Talking a small helical binder onto a bacterial isomerase

I want to start with the chemistry of the site, because it asks for two things at once. Part of it is a helix offering small, greasy side chains and a few acidic ones. Beside that lies a polar patch with a serine, a glycine and two arginines. A binder has to bury enough hydrophobic surface to hold on, and still answer charges of both signs. Our question is which side chains manage that, and where.

The target is 5-carboxymethyl-2-hydroxymuconate Delta-isomerase, from bacteria. Everything I describe, structures and binding outcomes alike, is a computed estimate; nobody has measured any of it.

Target sequence: MPQIAIEYSANLEGAFDPAALASALHATAAEAIGVELESCKTRLVPVERWVIGDGGPRHAMLHVDFRILSGRDQAAKTRLGEGLLARAAEALKGAEGRFDLQVTVEVHDLDRANYHKISLARAG

The binder is a minibinder of 82 residues, and we begin from this parent sequence.

Starting binder sequence: SMNSSELVEATEDFMGVMEAGDRSPETRAGLRALAAAIKAELRRVKRELRRNGGAEAEKLRRKIRILEINLSDVVDMLDEFP

Predicted complex (target, then binder):
Amino acid sequence: MPQIAIEYSANLEGAFDPAALASALHATAAEAIGVELESCKTRLVPVERWVIGDGGPRHAMLHVDFRILSGRDQAAKTRLGEGLLARAAEALKGAEGRFDLQVTVEVHDLDRANYHKISLARAG
Amino acid sequence: SMNSSELVEATEDFMGVMEAGDRSPETRAGLRALAAAIKAELRRVKRELRRNGGAEAEKLRRKIRILEINLSDVVDMLDEFP
């Protein structure tokens, strides 16, 4: 199920590998909360216009919005969030020192009654 | 004969049922059946792992970890019954 968005300020383009980060987050979720890799869906969103603090040119950000079906306890969600943050920090090691960089993660429960899914199999 | 993905989906479905407050004998029985199915699938995957190396073995190890977490979740849900 997980619905994931990685939003990052466009000045980070070329400074990290967004697809590799998405793969690392999927593996983290499988190991932390037992979801299948194939159920994880990530949107990679370069943010073309951003303002952080005073608006200085060195500010950069990356934010992970990680949404899961409700029913897991807080300890599981805390372990997930900490693991996701660790992976994002690792992915951005090459950007250290080049930016005033803030990395954040949110883990949200989705309302089960209002989450709808269908899988449409590809024919031959 | 549920595959790994079906067992994970069933575990998540029961999380919703338990969140809604269902503690019926039928739900307990369903959780027990699911635990048994996960254990059976774990045995099958562990046998398959012994016959494989490389990337396939790594894929099977991940499947084992996923199933172990789901079994733990099912057991935790069963602990909520009187």

In the starting model, two binder helices do the work. On the first, Val8 packs on the target's Glu36, Glu12 pairs with target Arg72 and makes a backbone hydrogen bond to target Arg112, Met15 lies on Arg72, and Glu19 reaches target Ser70 and Arg112. On the third, Arg62 packs on target Leu37, Arg65 forms a salt bridge with target Glu31, Ile66 and Ile69 cover the greasy helix around target Ala30, Ile33 and Gly34, and Asn70 hydrogen-bonds to the backbone of Gly34. We change one or two residues at a time, and a mutant becomes the new parent only if it is predicted to bind better.

Our first mutant carries Asn70→Leu, on the binder's third helix. Asn70→Leu in the binder, when compared with the parent sequence, produces much looser predicted binding, so the parent stands. Asn70 uses its side chain to hydrogen-bond to the backbone of target Gly34. Leucine is similar in size but has no polar group to offer, which probably explains the loss. The model no longer settles on a dependable way of docking.

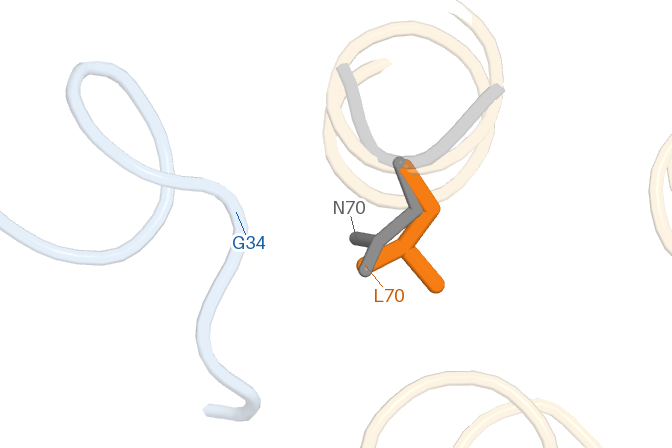
Asn70→Leu laid onto the earlier design's pose, with the old side chain in gray, the new one in orange and target Gly34 in blue. Each close-up shows one of several predicted models, with close polar atoms joined by dashes; the description keeps to bonds found in a majority of the models.

Next come two mutations together, Glu19→Met on the first helix and Asp73→Ser on the third. Flagging Glu19→Met with Asp73→Ser: probably tighter than the parent sequence, by prediction, and this pair is carried forward. Met19 gives up the hydrogen bond to target Ser70 and the salt bridge to target Arg112, and packs on Ser70 and Gly71 instead. Meanwhile the binder's Glu12 picks up a salt bridge to Arg112, which may make up for the lost charge. Residue 73 has no steady contact before or after, and we can't say which mutation helps.

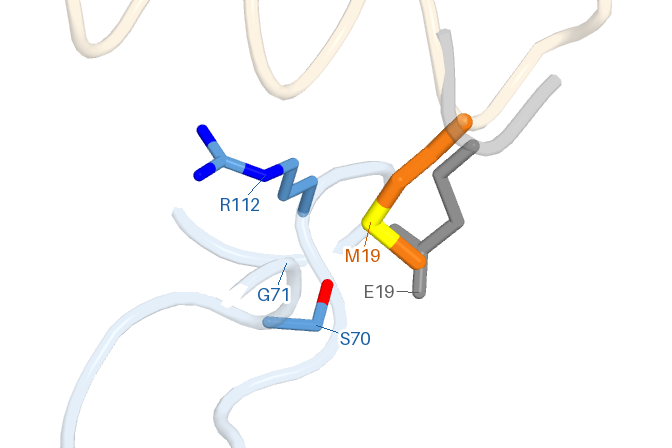
Glu19→Met, with target residues Ser70, Gly71 and Arg112.

On that new parent we try Met19→Phe with Ile66→Leu. If I had to sum up this pair in a word, it'd be worse, and the predicted drop is large. The parent stays. Met19 was packing on target Ser70 and Gly71, and Ile66 on target Ala30 and Gly34; in the mutant, neither contact can be placed with confidence. Phenylalanine is bulkier and more rigid than methionine, while leucine is simply a different shape from isoleucine. Either change could be at fault, and the pair doesn't tell us which.

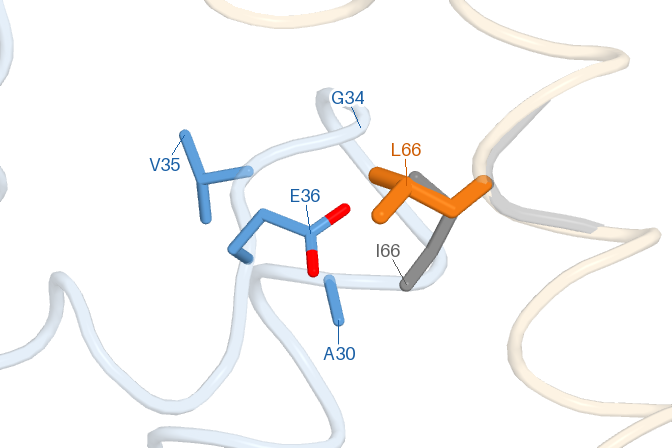
Ile66→Leu laid onto the earlier design's pose, with target residues Ala30, Gly34, Val35 and Glu36.

Now a single mutation in the middle of the first helix, Met15→Phe. Against the parent sequence, the Met15→Phe mutant wins on predicted affinity, and it becomes the parent. Met15 packs on target Arg72. Phe15 keeps that contact and adds target Gly71. A flat aromatic ring is often a good partner for an arginine side chain, and that is my likely reason here.

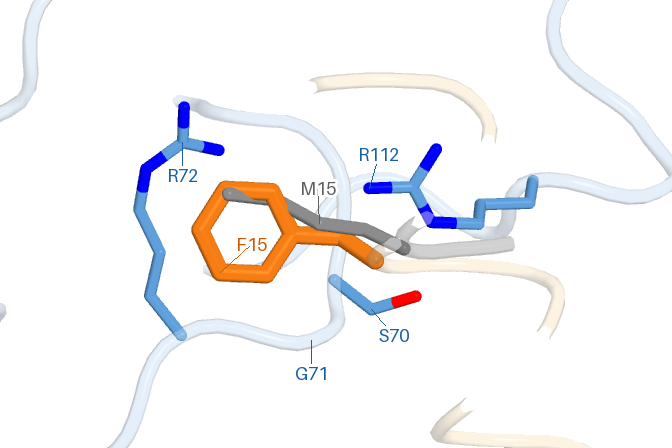
Met15→Phe, with target residues Ser70, Gly71, Arg72 and Arg112.

What if the ring at that position is smaller and more polar? That is Phe15→His. Our model estimates that Phe15→His diminishes binding, so we keep phenylalanine. His15 still packs on target Arg72 but lets go of Gly71. Histidine is less greasy and can carry a positive charge, which would be unwelcome beside an arginine, so the result is at least reasonable.

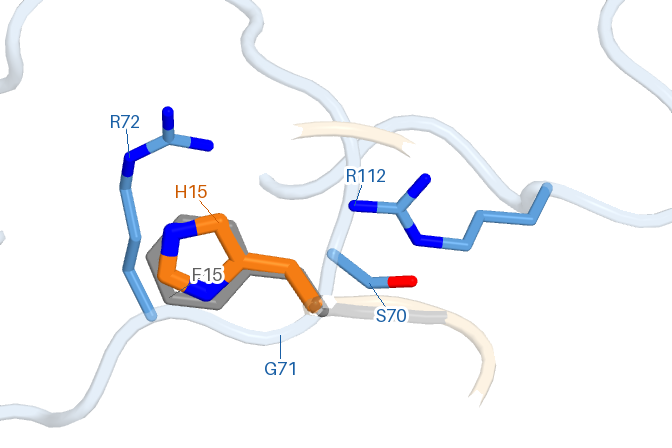
Phe15→His, with target residues Ser70, Gly71, Arg72 and Arg112.

Back on the third helix, the next mutant combines Arg62→Glu and Ile66→Tyr. Together, Arg62→Glu and Ile66→Tyr produce much looser predicted binding than the parent sequence, which is retained. Arg62 had been lying on target Leu37, and Ile66 on Ala30 and Gly34. With both replaced, no trustworthy docking remains. One mutation reverses a charge and the other puts a large ring where a mid-sized aliphatic chain sat. Both look risky, but the pair can't apportion the damage.

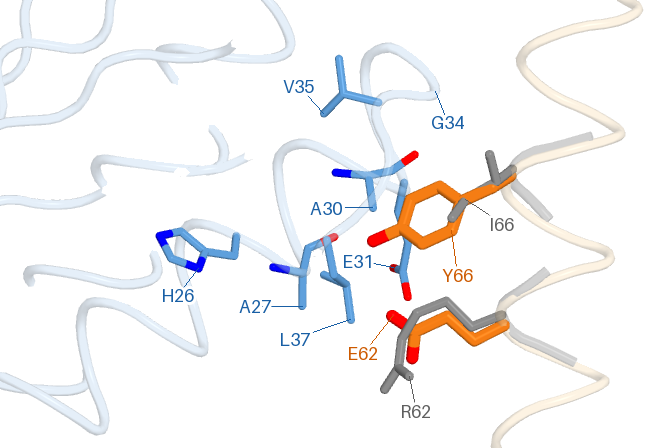
Ile66→Tyr and Arg62→Glu laid onto the earlier design's pose, with target residues His26, Ala27, Ala30, Glu31, Gly34, Val35 and Leu37.

Here is a mutation away from the interface, Arg50→Lys on the second helix. Flagging Arg50→Lys: probably indistinguishable from the parent sequence, as predicted, so there is no reason to adopt it. Neither arginine nor lysine makes a steady contact with the target here, and the positive charge is kept. A quiet result is what one would expect.

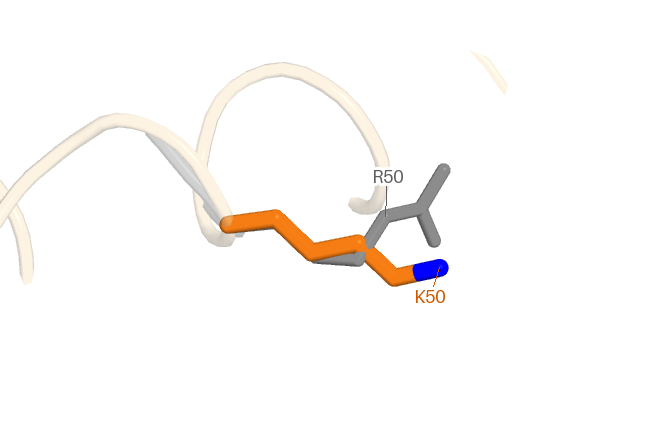
Arg50→Lys, with no target residue close enough to be drawn.

The following mutant changes two first-helix residues, Val8→His and Glu12→Asp. If I had to sum up the pair in a word, it'd be worse, again by a wide predicted margin, and the parent is unchanged. Val8 packs on target Glu36. Glu12 is busier: it packs on target Leu69, forms salt bridges with Arg72 and Arg112, and hydrogen-bonds to Arg112 through its backbone. Aspartate keeps the negative charge but is shorter, so it may fail to reach both arginines. Still, Val8→His changes at the same time and could share the blame.

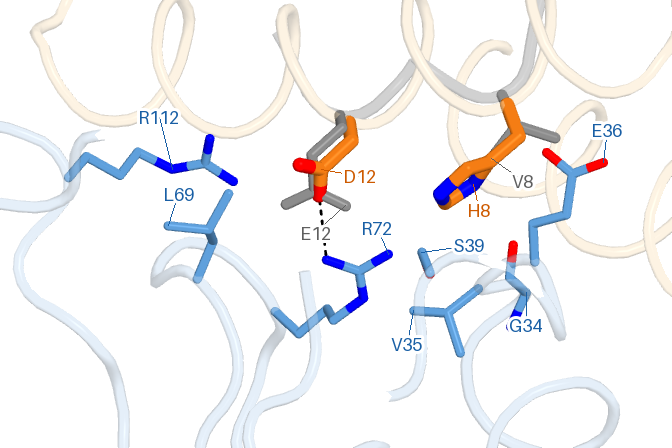
Glu12→Asp and Val8→His, with target residues Gly34, Val35, Glu36, Ser39, Leu69, Arg72 and Arg112.

Next, Ser4→Val near the start of the first helix, paired with Phe15→Met. Against the parent sequence, this double mutant loses on predicted affinity and is set aside. Val4 gains packing on target Glu36, but Val8 loses its own. Met15 still touches Gly71 and Arg72, while Glu12 picks up target Met1 and drops its salt bridge to Arg112. Losing that charge pairing may matter most. The result also agrees with the earlier gain from putting phenylalanine at 15, though Ser4→Val clouds the comparison.

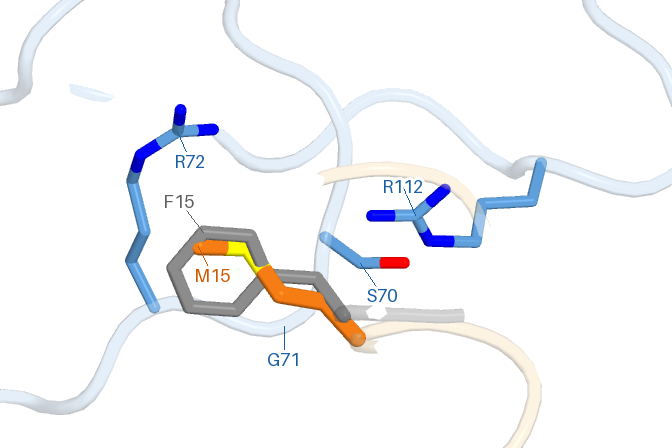
Phe15→Met, with target residues Ser70, Gly71, Arg72 and Arg112.

Now Phe15→Ser together with Arg65→Lys. Our model estimates that this combination strongly diminishes binding, and the parent sequence stays put. Phe15 was packing on target Gly71 and Arg72, and Arg65 was paired with target Glu31. Serine is far too small to replace the ring's surface, whereas lysine at least preserves the charge. I would suspect serine first, but that is only a suspicion. The predicted complex has lost its definition.

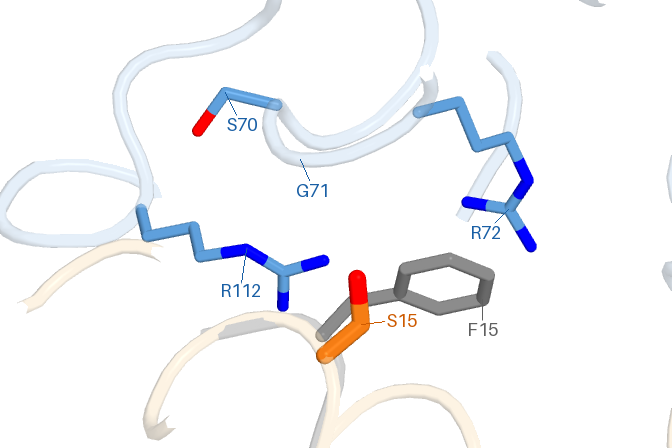
Phe15→Ser laid onto the earlier design's pose, with target residues Ser70, Gly71, Arg72 and Arg112.

Position 65 gets its own test with Arg65→Pro. Arg65→Pro in the binder, when compared with the parent sequence, produces much looser predicted binding, and we do not carry it on. The salt bridge and packing on target Glu31 can no longer be relied upon. Proline has no charge and tends to disrupt a helix, so this likely harms both the contact and the scaffold that presents it.

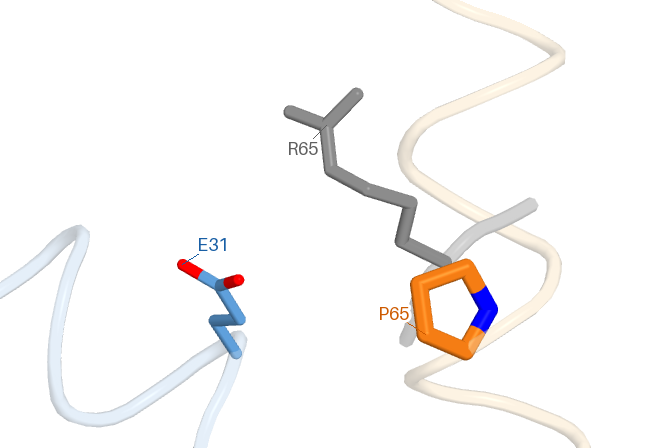
Arg65→Pro, with target residue Glu31.

The same position changes again in the next mutant, Gly16→Glu with Arg65→His. Flagging Gly16→Glu with Arg65→His: probably far looser than the parent sequence, on prediction, so the parent remains. Gly16 makes only a glancing approach to target Arg112, while Arg65 holds Glu31. Histidine is shorter and often uncharged, which makes it a doubtful substitute for arginine. Glutamate in place of glycine is a big change too, and the two effects stay tangled.

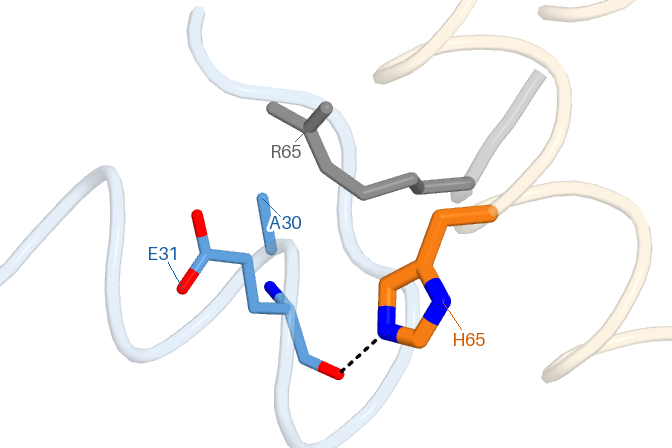
Arg65→His, with target residues Ala30 and Glu31.

We return to the third helix with Arg62→Ile and Asn70→Val. If I had to sum up these two in a word, it'd be worse, and the predicted fall is steep. The parent is kept. Valine, like the leucine tried earlier at 70, cannot supply the side-chain hydrogen bond to the backbone of target Gly34, and that is a plausible cause. Isoleucine at 62 also replaces the arginine that packed on target Leu37, and its part is unknown.

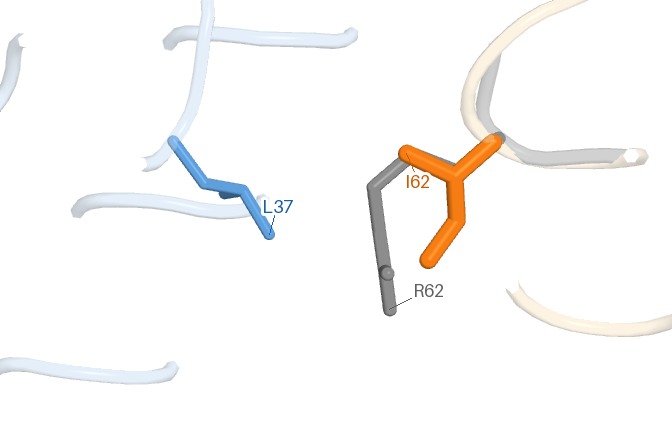
Arg62→Ile laid onto the earlier design's pose, with target residue Leu37.

Then comes Ser4→Gln with Met19→Glu, which restores the original residue at 19. Against the parent sequence, this mutant wins on predicted affinity and becomes the new parent. Glu19 again hydrogen-bonds to target Ser70 and forms a salt bridge with Arg112, while packing on Ser70 and Gly71. Gln4 only brushes target Glu36. A negative charge facing an arginine is a sensible source of the gain, although the pair can't prove it. It also casts the earlier swap at 19 in a new light: perhaps Asp73→Ser did the helping there, or perhaps the surroundings have changed.

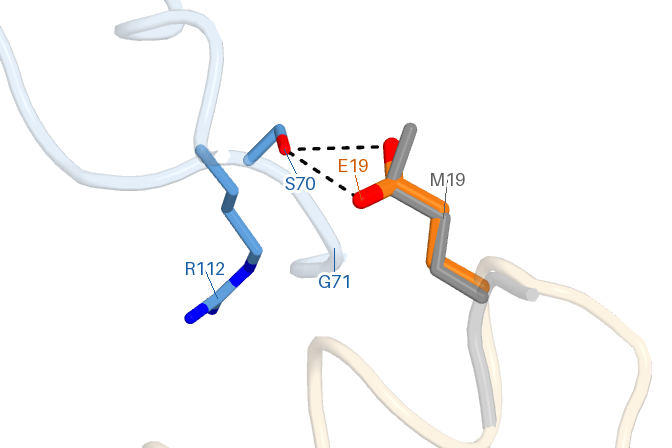
Met19→Glu, with target residues Ser70, Gly71 and Arg112.

That question makes the next mutant interesting: Arg50→Lys with Ser73→Asp. Our model estimates that the pair greatly diminishes binding, so serine stays at 73. Neither position touches the target steadily, before or after. Elsewhere Gln4 even gains a hydrogen bond to target Glu36, and Ile69 gains packing on Glu31. The contacts simply don't explain this result.

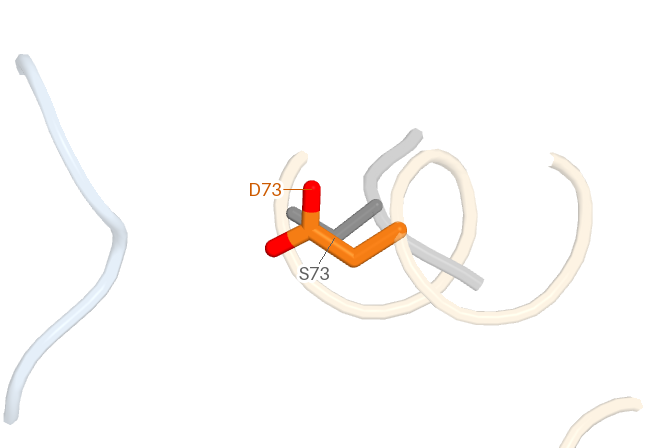
Ser73→Asp, with no target residue close enough to be drawn.

Ser73→Asp appears once more, now with Asp79→Lys near the end of the third helix. Together, Ser73→Asp and Asp79→Lys produce predicted binding equivalent to that of the parent sequence, which we keep. Asp73 comes loosely near target Ile33, Lys79 has no steady contact, and Ile69 again packs on Glu31. So aspartate at 73 is not ruinous in every setting, unless Lys79 is compensating for it.

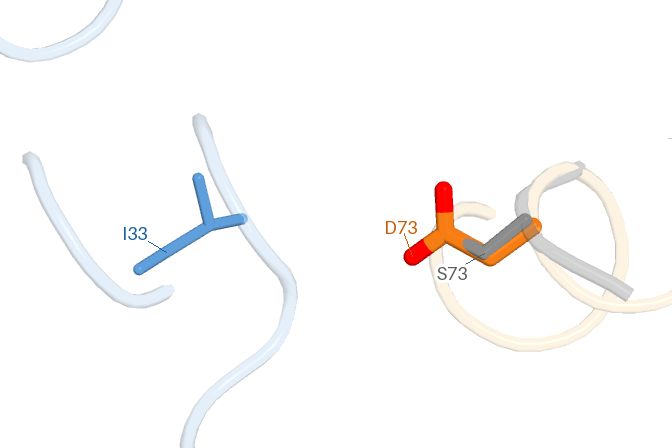
Ser73→Asp, with target residue Ile33.

The overall best is therefore the mutant that brought in Ser4→Gln and Met19→Glu. Compared with the starting binder it differs by just three mutations, Ser4→Gln, Met15→Phe and Asp73→Ser, and it is predicted to bind far better.

Final binder sequence: SMNQSELVEATEDFFGVMEAGDRSPETRAGLRALAAAIKAELRRVKRELRRNGGAEAEKLRRKIRILEINLSSVVDMLDEFP

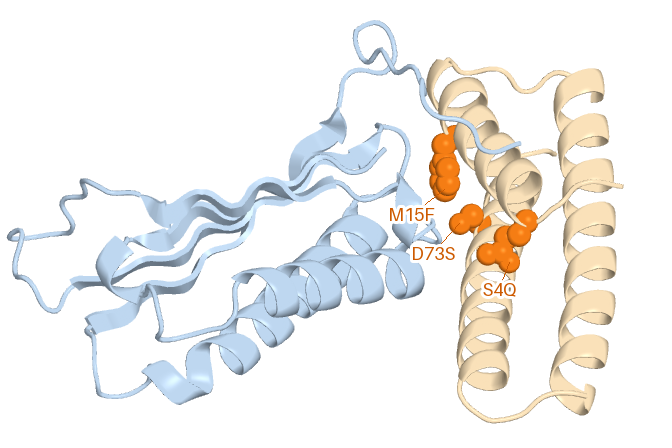
The whole final complex, target in pale blue and binder in pale orange, with the side chains that differ from the start as orange spheres.

So what does this target want? On the first helix, the predictions favor a large aromatic at 15 against target Gly71 and Arg72: phenylalanine beats methionine and histidine in single swaps. They favor a glutamate at 12 facing the two arginines, though aspartate was tried only alongside a change at 8, where a small greasy residue packs on Glu36. At 19, glutamate suits Ser70 and Arg112, but methionine also arrived in an improving pair, so that preference is softer.

On the third helix, 70 needs a side chain that can hydrogen-bond to the backbone of Gly34, and asparagine does so where leucine fails. Position 65 wants arginine for Glu31; proline is clearly disfavored, while lysine and histidine failed only in company. Arginine at 62 and isoleucine at 66 and 69 are worth keeping to cover the greasy helix, with the caution that 62 and 66 were never tested alone and 69 was never changed.

What to avoid, then, is losing polar partners at 70 and 65, or shrinking the ring at 15. And stay humble about positions like 73, where the contacts are silent and the predictions still move.